The target was transcription elongation factor GreA from Eubacteriales: MSQSKISASTKKKLEEELEYLISVGREEIAQKIKEARSFGDLSENSEYDEAKNEQAKLEAKISKLEDMINNSIVIADDELSSEEVGLGCIVKLKDLNKNVELQYSIVSSFEANPSEGKISDQSPLGKLMLGKKVGAVVELAAVNRKFEILEISLQ

The starting design was a 69-residue minibinder: GEEEMIRLFERAVTYWMLHEPSEMVLRASRYAKRRIRRAGERGEISEELAEELMGYIRRMQRETRRAMQ

This is the structural model for those sequences.
């Protein structure tokens, strides 16, 4: 399990999300399961099965957040560079086809906000950039775009 | 015109691949394929345009799946 570098502010945001899921999220799912069990067997208990599936998804998300928080190296906010693109990085790119520079923050899908330049680490471009270093070129051939990574820093 | 429609579609696909989670890109692509097919069947777009747009979607799907591994 490799360690990744994240800023202190990114770690705090992840911890806040984790706390919300553990406190509010678990309670909401527990209530849904309780209600589904009291519903009876009107429809082969499909609502219970769906609630259990939602519970499994919630617990998987909690586990993933715990892993990211526990296995990350916290970098001081005043450090402006990182060796590899990762969650919590700011990446400066050059669009080689249009010869323009772009800047994106790589965030979780929970925080994604394209109008603020925050792209999901799960988007096709985000996934291609994870683990890459300055100088790497990533390609989205479907849209005829190539991007060169010019700079990597922490949020 | 059809050229403008192609450009708008290219911008939408680019937006999705840059910003949207891969699972959502694939889900949206299936919906888009259905919409394009219907538009072609209804004569709302030419068959040539429909096939060009479908080509974009097929390439987007292939590349998105590759990124997901």
């Amino acid at each position: 399990m490799s360690q990744s570098k994240i800023s202190a502010s990114t770690k705090k945001k992840l911890e806040e999300e984790l706390e919300y899921l553990i406190s509010v999220g678990r309670e909401e799912i527990a209530q849904k399961i309780k209600e589904a069990r009291s519903f009876g067997d009107l429809s082969e208990n499909s609502e219970y099965d769906e609630a259990k599936n939602e519970q499994a998804k919630l617990e998987a998300k909690i586990s993933k957040l715990e892993d990211m928080i526990n296995n990350s190296i916290v970098i001081a906010d005043d450090e402006l560079s990182s060796e590899e693109v990762g969650l919590g990085c700011i990446v400066k790119l050059k669009d080689l086809n249009k010869n323009v520079e772009l800047q994106y923050s790589i965030v979780s899908s929970f925080e994604a906000n394209p109008s603020e330049g925050k792209i999901s680490d799960q988007s096709p471009l985000g996934k291609l950039m994870l683990g890459k270093k300055v100088g790497a070129v990533v390609e989205l051939a479907a849209v005829n775009r190539k991007f060169e990574i010019l700079e990597i820093s922490l949020q | 015109g059809e050229e403008e429609m192609i450009r708008l579609f290219e911008r939408a696909v680019t937006y999705w691949m840059l910003h949207e989670p891969s699972e959502m890109v694939l889900r949206a692509s299936r919906y888009a394929k259905r919409r394009i097919r219907r538009a072609g069947e209804r004569g709302e777009i030419s068959e040539e345009l429909a096939e060009e747009l479908m080509g974009y979607i097929r390439r987007m799907q292939r590349e998105t799946r590759r990124a997901m591994q």

The site centred on a largely hydrophobic surface formed by target P114, I119, P124, L125 and L140 to V143, with polar Q122 and S123 alongside. The binder met it mainly through helices 1 and 3 and the loop after helix 1. All structures and binding changes described here were predicted by computation, and none was observed experimentally. Each trial started from the best design so far, called the parent sequence.

## Trial 1: Position 56

With Y56->M in helix 3, the binder was predicted to outbind the parent sequence, and the mutation was kept. Tyrosine had grazed target A142, whereas flexible methionine also reached V143, perhaps fitting these small hydrophobic residues better. Binder E10 and L18 gained contacts with target V143 and Y104, respectively, while binder M17 lost target A142.

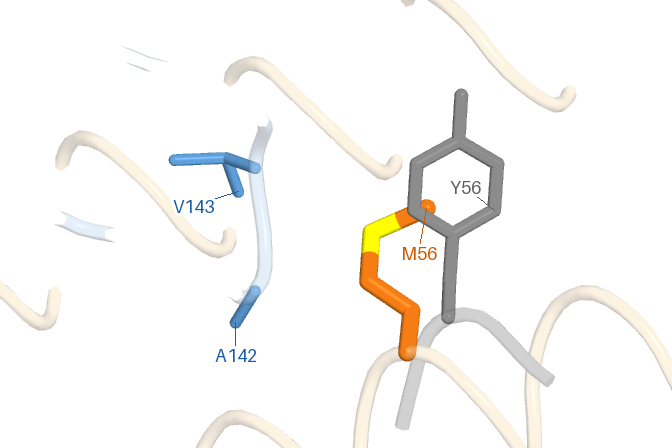
Y56->M beside target A142 and V143, with the old side chain gray, the new one orange and target residues blue. These views use one predicted model apiece and draw its polar contacts as dashes; the text counts only contacts that most of the models share.

## Trial 2: Positions 17 and 63

Put simply, M17->F/E63->Y made predicted binding far weaker. In helix 1, M17 had rested against target P124 and L140, while E63 in helix 3 had hydrogen-bonded to the backbone of target A141 and A142. The variant could not be placed reliably. Aromatic bulk may have crowded the interface, but neither mutation could be blamed alone.

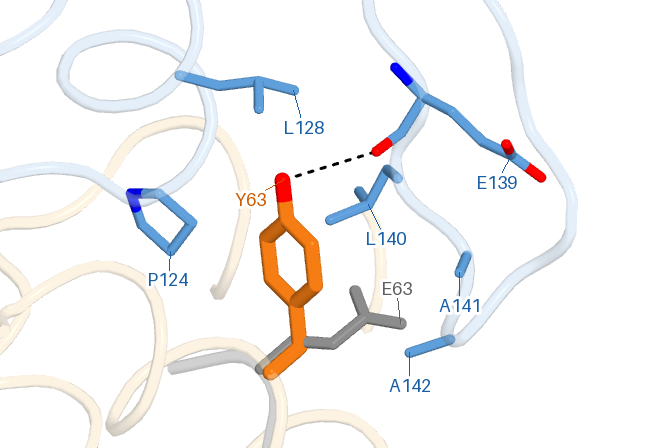
E63->Y near target L140, A141 and A142.

## Trial 3: Position 19

Following H19->N in the loop, the binder was expected to bind more weakly. Histidine had lain against target P114 and I119. The smaller asparagine may have covered them less well in this background, although no dependable binding arrangement emerged to show it.

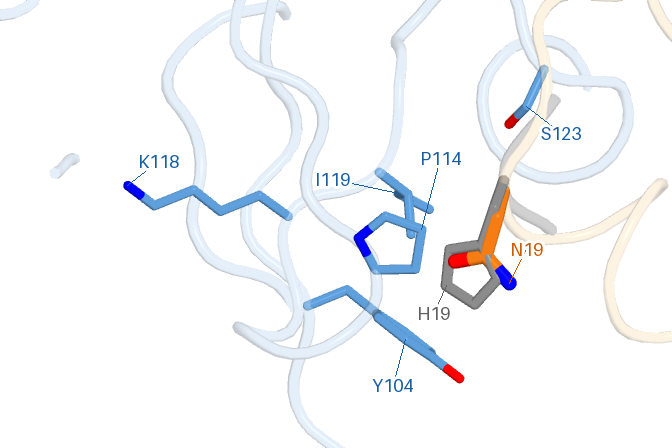
H19->N near target P114 and I119.

## Trial 4: Positions 19 and 29

When H19->N/S29->L was made, predicted recognition of the target improved greatly, and both mutations were carried forward. The binder shifted, and N19 only brushed target P114, S123 and P124. Binder E10 traded target V143 for salt bridges with K98 and R145, and W16 gained target P124, while Y15 and M17 lost target P114 and P124, respectively.

Since H19->N alone had hurt, L29 made the difference in this background, although neither serine nor leucine there held a steady target contact. Leucine favors helices and may have stabilized helix 2 within the fold.

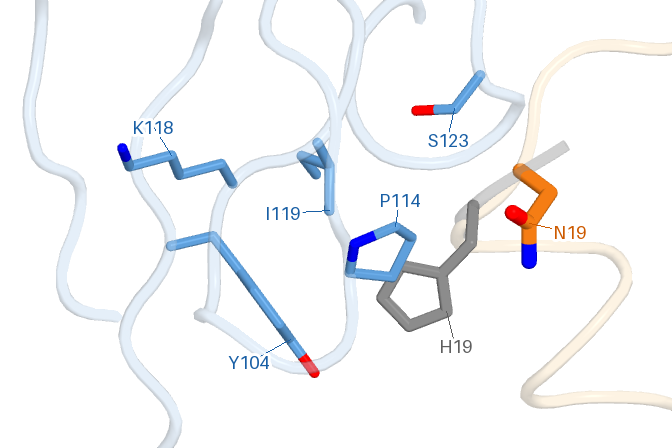
H19->N amid target P114, I119 and S123.

## Trial 5: Positions 29 and 56

The double reversion L29->S/M56->Y appeared to impair modelled binding severely, leaving no trustworthy placement. It removed both the methionine lying against target V143 and the leucine suspected of supporting the fold, so their shares could not be separated.

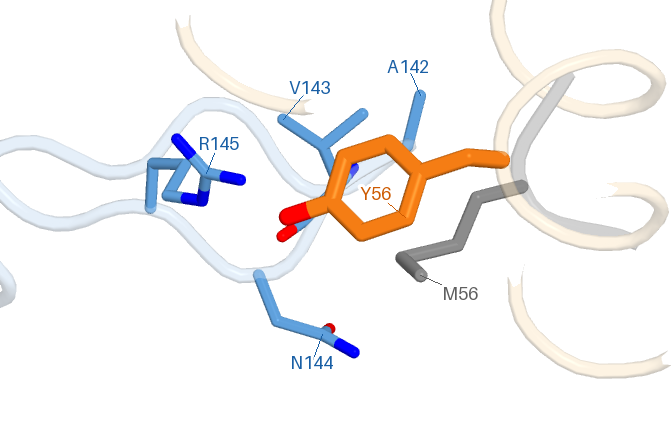
M56->Y, overlaid on the earlier design's pose, near target A142 and V143.

## Trial 6: Position 20

As long as E20->L was included, the binder was predicted to fall far short of the parent sequence. This loop glutamate had hydrogen-bonded to target S109 and S120 and contacted Q122. Leucine's side chain cannot bond to serine hydroxyls, which may explain why no convincing complex emerged.

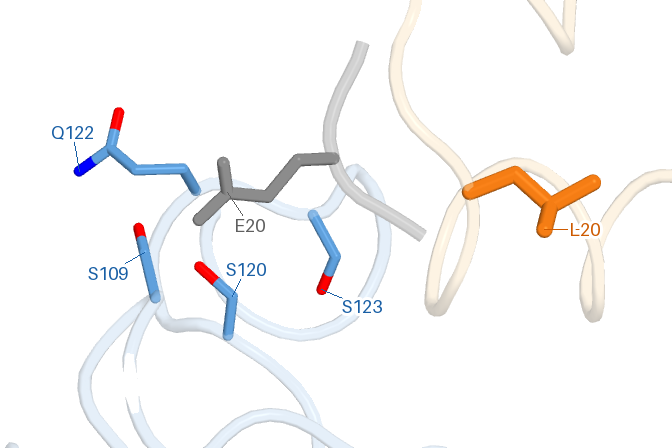
E20->L, overlaid on the earlier design's pose, near target S109, S120 and Q122.

## Trial 7: Position 9

F9->Y in helix 1 left the binder sticking about as tightly in the prediction, so the parent sequence stayed. Both rings only skimmed target V143 and R145, and the added hydroxyl found no evident partner.

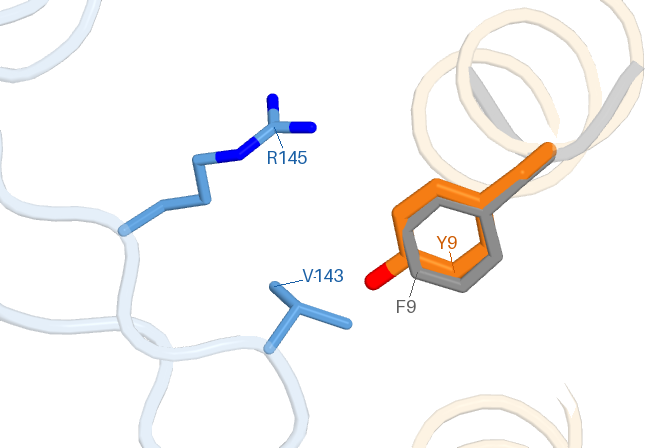
F9->Y beside target V143 and R145.

## Trial 8: Position 53

Following L53->F in helix 3, computed binding was far weaker and the binder's placement uncertain. Leucine had made no steady target contact, so the contacts did not explain the loss. The larger ring may have disturbed the binder's own packing.

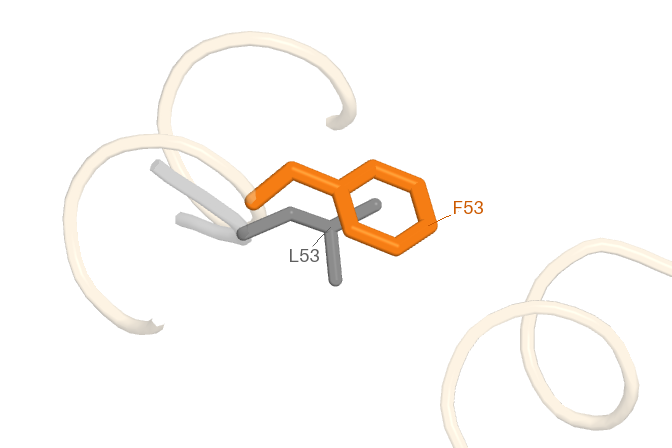
L53->F, overlaid on the earlier design's pose, with no target residue close enough to draw.

## Trial 9: Positions 9 and 20

When F9->A/E20->Q was made, predicted recognition continued essentially unaltered, and neither mutation was kept. Alanine gave up the faint contacts of F9. Glutamine lost the hydrogen bonds of E20 but stayed lightly against target S109, A112, S120, Q122 and S123, suggesting that a neutral polar side chain could suffice here.

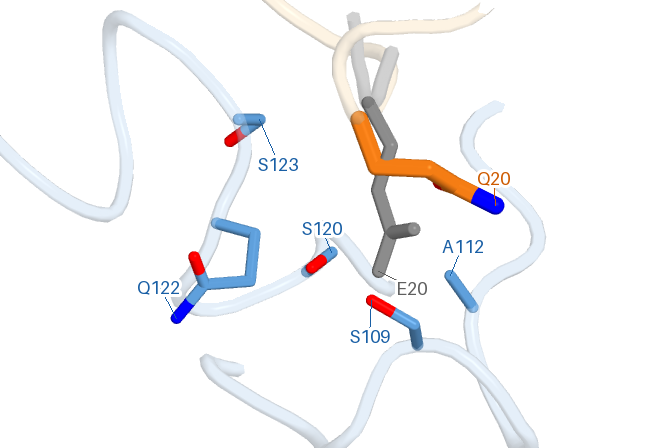
E20->Q near target S109, S120 and Q122.

## Trial 10: Position 20

E20->M appeared to impair computed binding greatly. Methionine left target S109 and S120 and merely grazed Q122, S123 and P124. The binder shifted, gaining contacts through T14 and M17 but losing the E10 salt bridges and the contact of W16 with target P124. A polar residue at position 20 therefore seemed to help orient the whole binder.

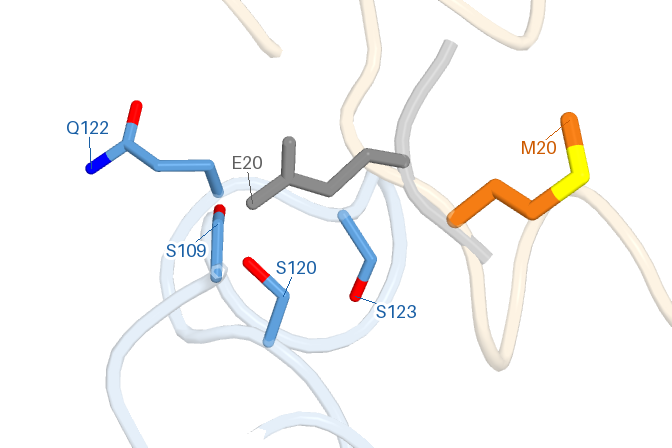
E20->M near target S109, S120, Q122 and S123.

## Trial 11: Positions 16 and 23

With W16->Y/E23->P included, the binder was predicted to track the parent sequence closely and did not replace it. In helix 1, the smaller tyrosine kept target P124 and L140 but no longer covered A142 and V143. Position 23 had no steady target contact either way, and proline was perhaps tolerated because it sat at the start of helix 2.

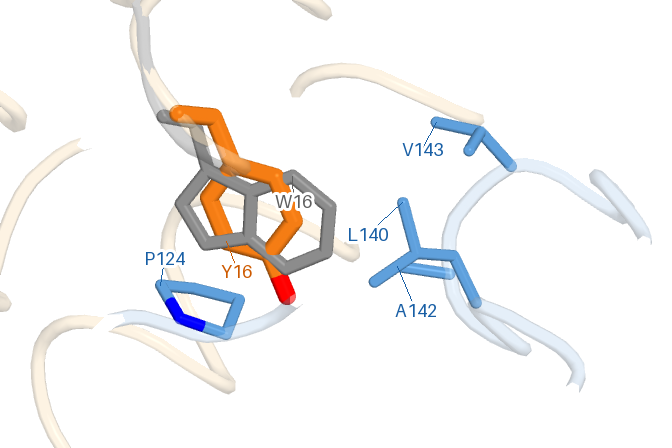
W16->Y near target P124, L140, A142 and V143.

## Trial 12: Position 63

Put simply, E63->H left predicted binding much as before and was not kept. Glutamate by now only brushed target A142, and histidine leaned on P124 instead, apparently an even exchange.

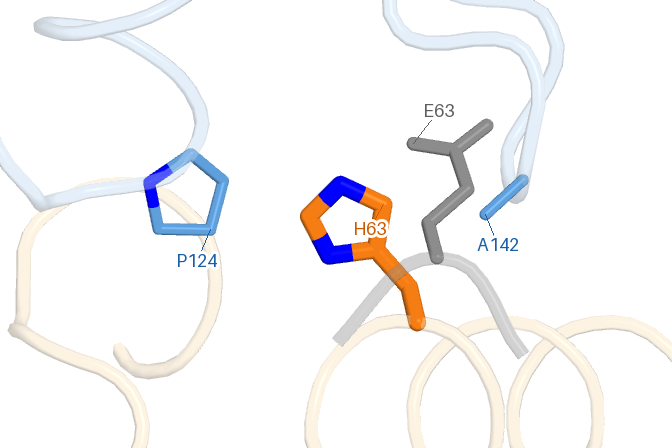
E63->H beside target P124 and A142.

## Trial 13: Positions 17 and 20

Following M17->F/E20->L, the binder was expected to bind far more weakly and could not be positioned with confidence. M17 had nestled against target L140 and F147, its backbone hydrogen-bonded to that of L125. Losing the polar side chain through E20->L had already been very damaging alone, so the effect of phenylalanine remained unknown.

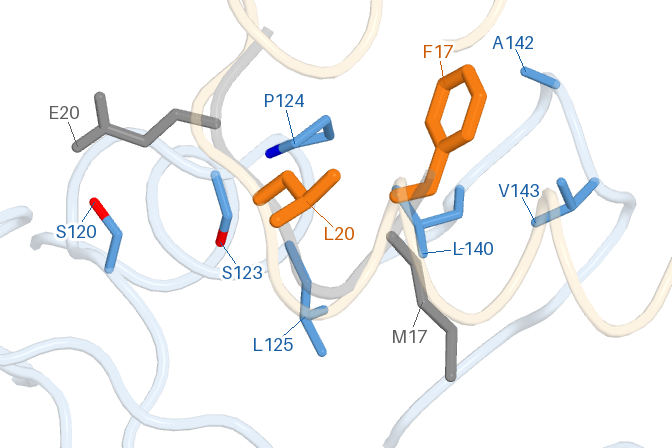
M17->F/E20->L near target S120, L125 and L140.

## Trial 14: Positions 18 and 63

Once L18->R/E63->V was made, modelled recognition stayed about level, and the parent sequence stood. In helix 1, arginine kept leucine's contacts with target Y104, P114 and I119, probably through its aliphatic stem, and added a hydrogen bond to the P114 backbone. Binder M17 gained contact with target L125, while V63, like glutamate, only skimmed target A142. The extra contacts brought no clear benefit.

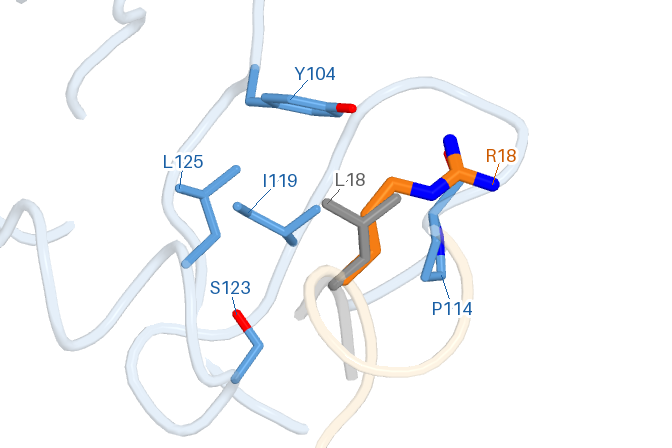
L18->R near target Y104, P114 and I119.

## Trial 15: Positions 20 and 60

E20->A/M60->V appeared to weaken predicted binding sharply. Alanine lost the hydrogen bonds to target S109 and S120, and position 60 in helix 3 moved from target V143 to A142. As the binder shifted, E10 lost its salt bridges, and E10 and T14 replaced V13 against target V143. The resemblance to E20->M pointed toward position 20, though valine may have contributed.

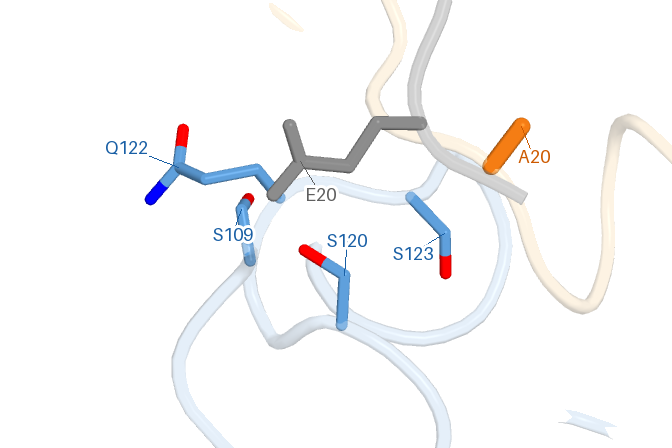
E20->A near target S109, S120 and Q122.

## Trial 16: Position 16

With W16->Y alone, the binder was expected to roughly match the parent sequence, which was retained. Tyrosine again held target P124 and L140, suggesting that tryptophan's further reach to A142 and V143 was dispensable.

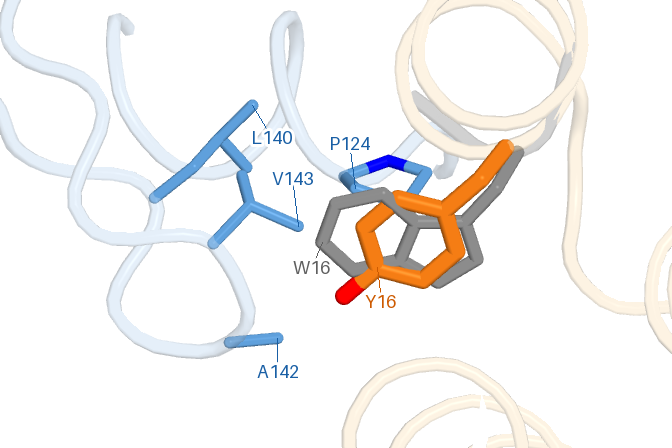
W16->Y beside target P124, L140, A142 and V143.

## Trial 17: Positions 18 and 20

L18->V/E20->Y made the binder stick far less tightly in the prediction. Valine kept target Y104 but exchanged P114 and I119 for L125 and a backbone hydrogen bond to S123. Tyrosine left the target serines for P114, perhaps too bulky to use its hydroxyl there. The binder shifted and again lost the E10 salt bridges, though neither mutation was tested alone.

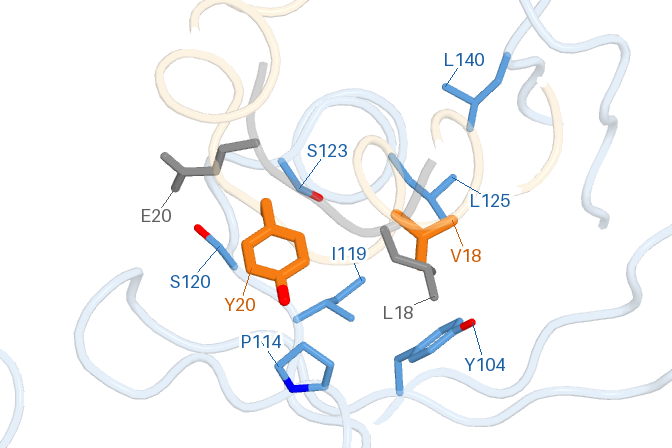
L18->V/E20->Y near target Y104, P114, I119 and S120.

## Trial 18: Positions 20 and 59

Following E20->D/R59->Q, computed binding was about as strong as before, and the pair was not adopted. The shorter aspartate still hydrogen-bonded to target S109 and S120. In helix 3, glutamine stayed against target A142 but lost arginine's hydrogen bond to its backbone, at no evident net cost.

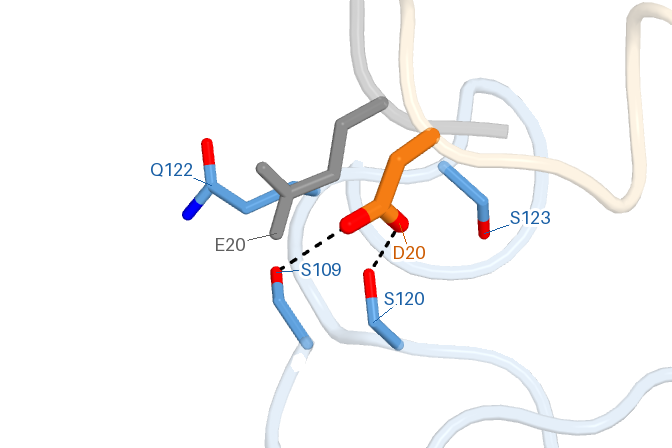
E20->D near target S109 and S120.

## The resulting design

The best design came from trial 4 and carried H19->N/S29->L/Y56->M: GEEEMIRLFERAVTYWMLNEPSEMVLRALRYAKRRIRRAGERGEISEELAEELMGMIRRMQRETRRAMQ

It was predicted to bind far better than the starting design, through a confidently modelled interface.

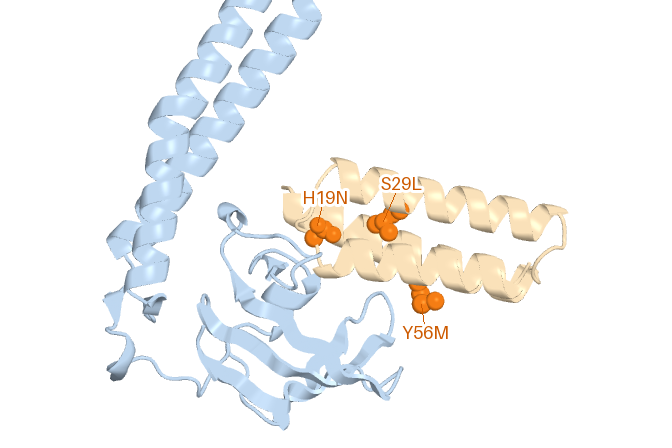
The final complex, with the target pale blue, the binder pale orange and the side chains changed from the start as orange spheres.

## What the predictions favored

The predictions favored a hydrophobic face with polar anchors. Binder V13, M56 and M60 met target V143, M17 met target L140 and F147, and an aromatic residue at position 16, tryptophan or tyrosine, covered target P124 and L140. At position 18, leucine or arginine supplied the aliphatic length to span target Y104, P114 and I119. Positions 9, 23, 59 and 63 were more forgiving.

One anchor was binder E10, paired with target K98 and R145, though it was never mutated directly. The other was position 20, facing target S109 and S120, where glutamate, aspartate or glutamine served. The predictions favored keeping M56 and the pairing of N19 with L29, and avoiding phenylalanine at position 53 and, above all, hydrophobic or aromatic side chains at position 20.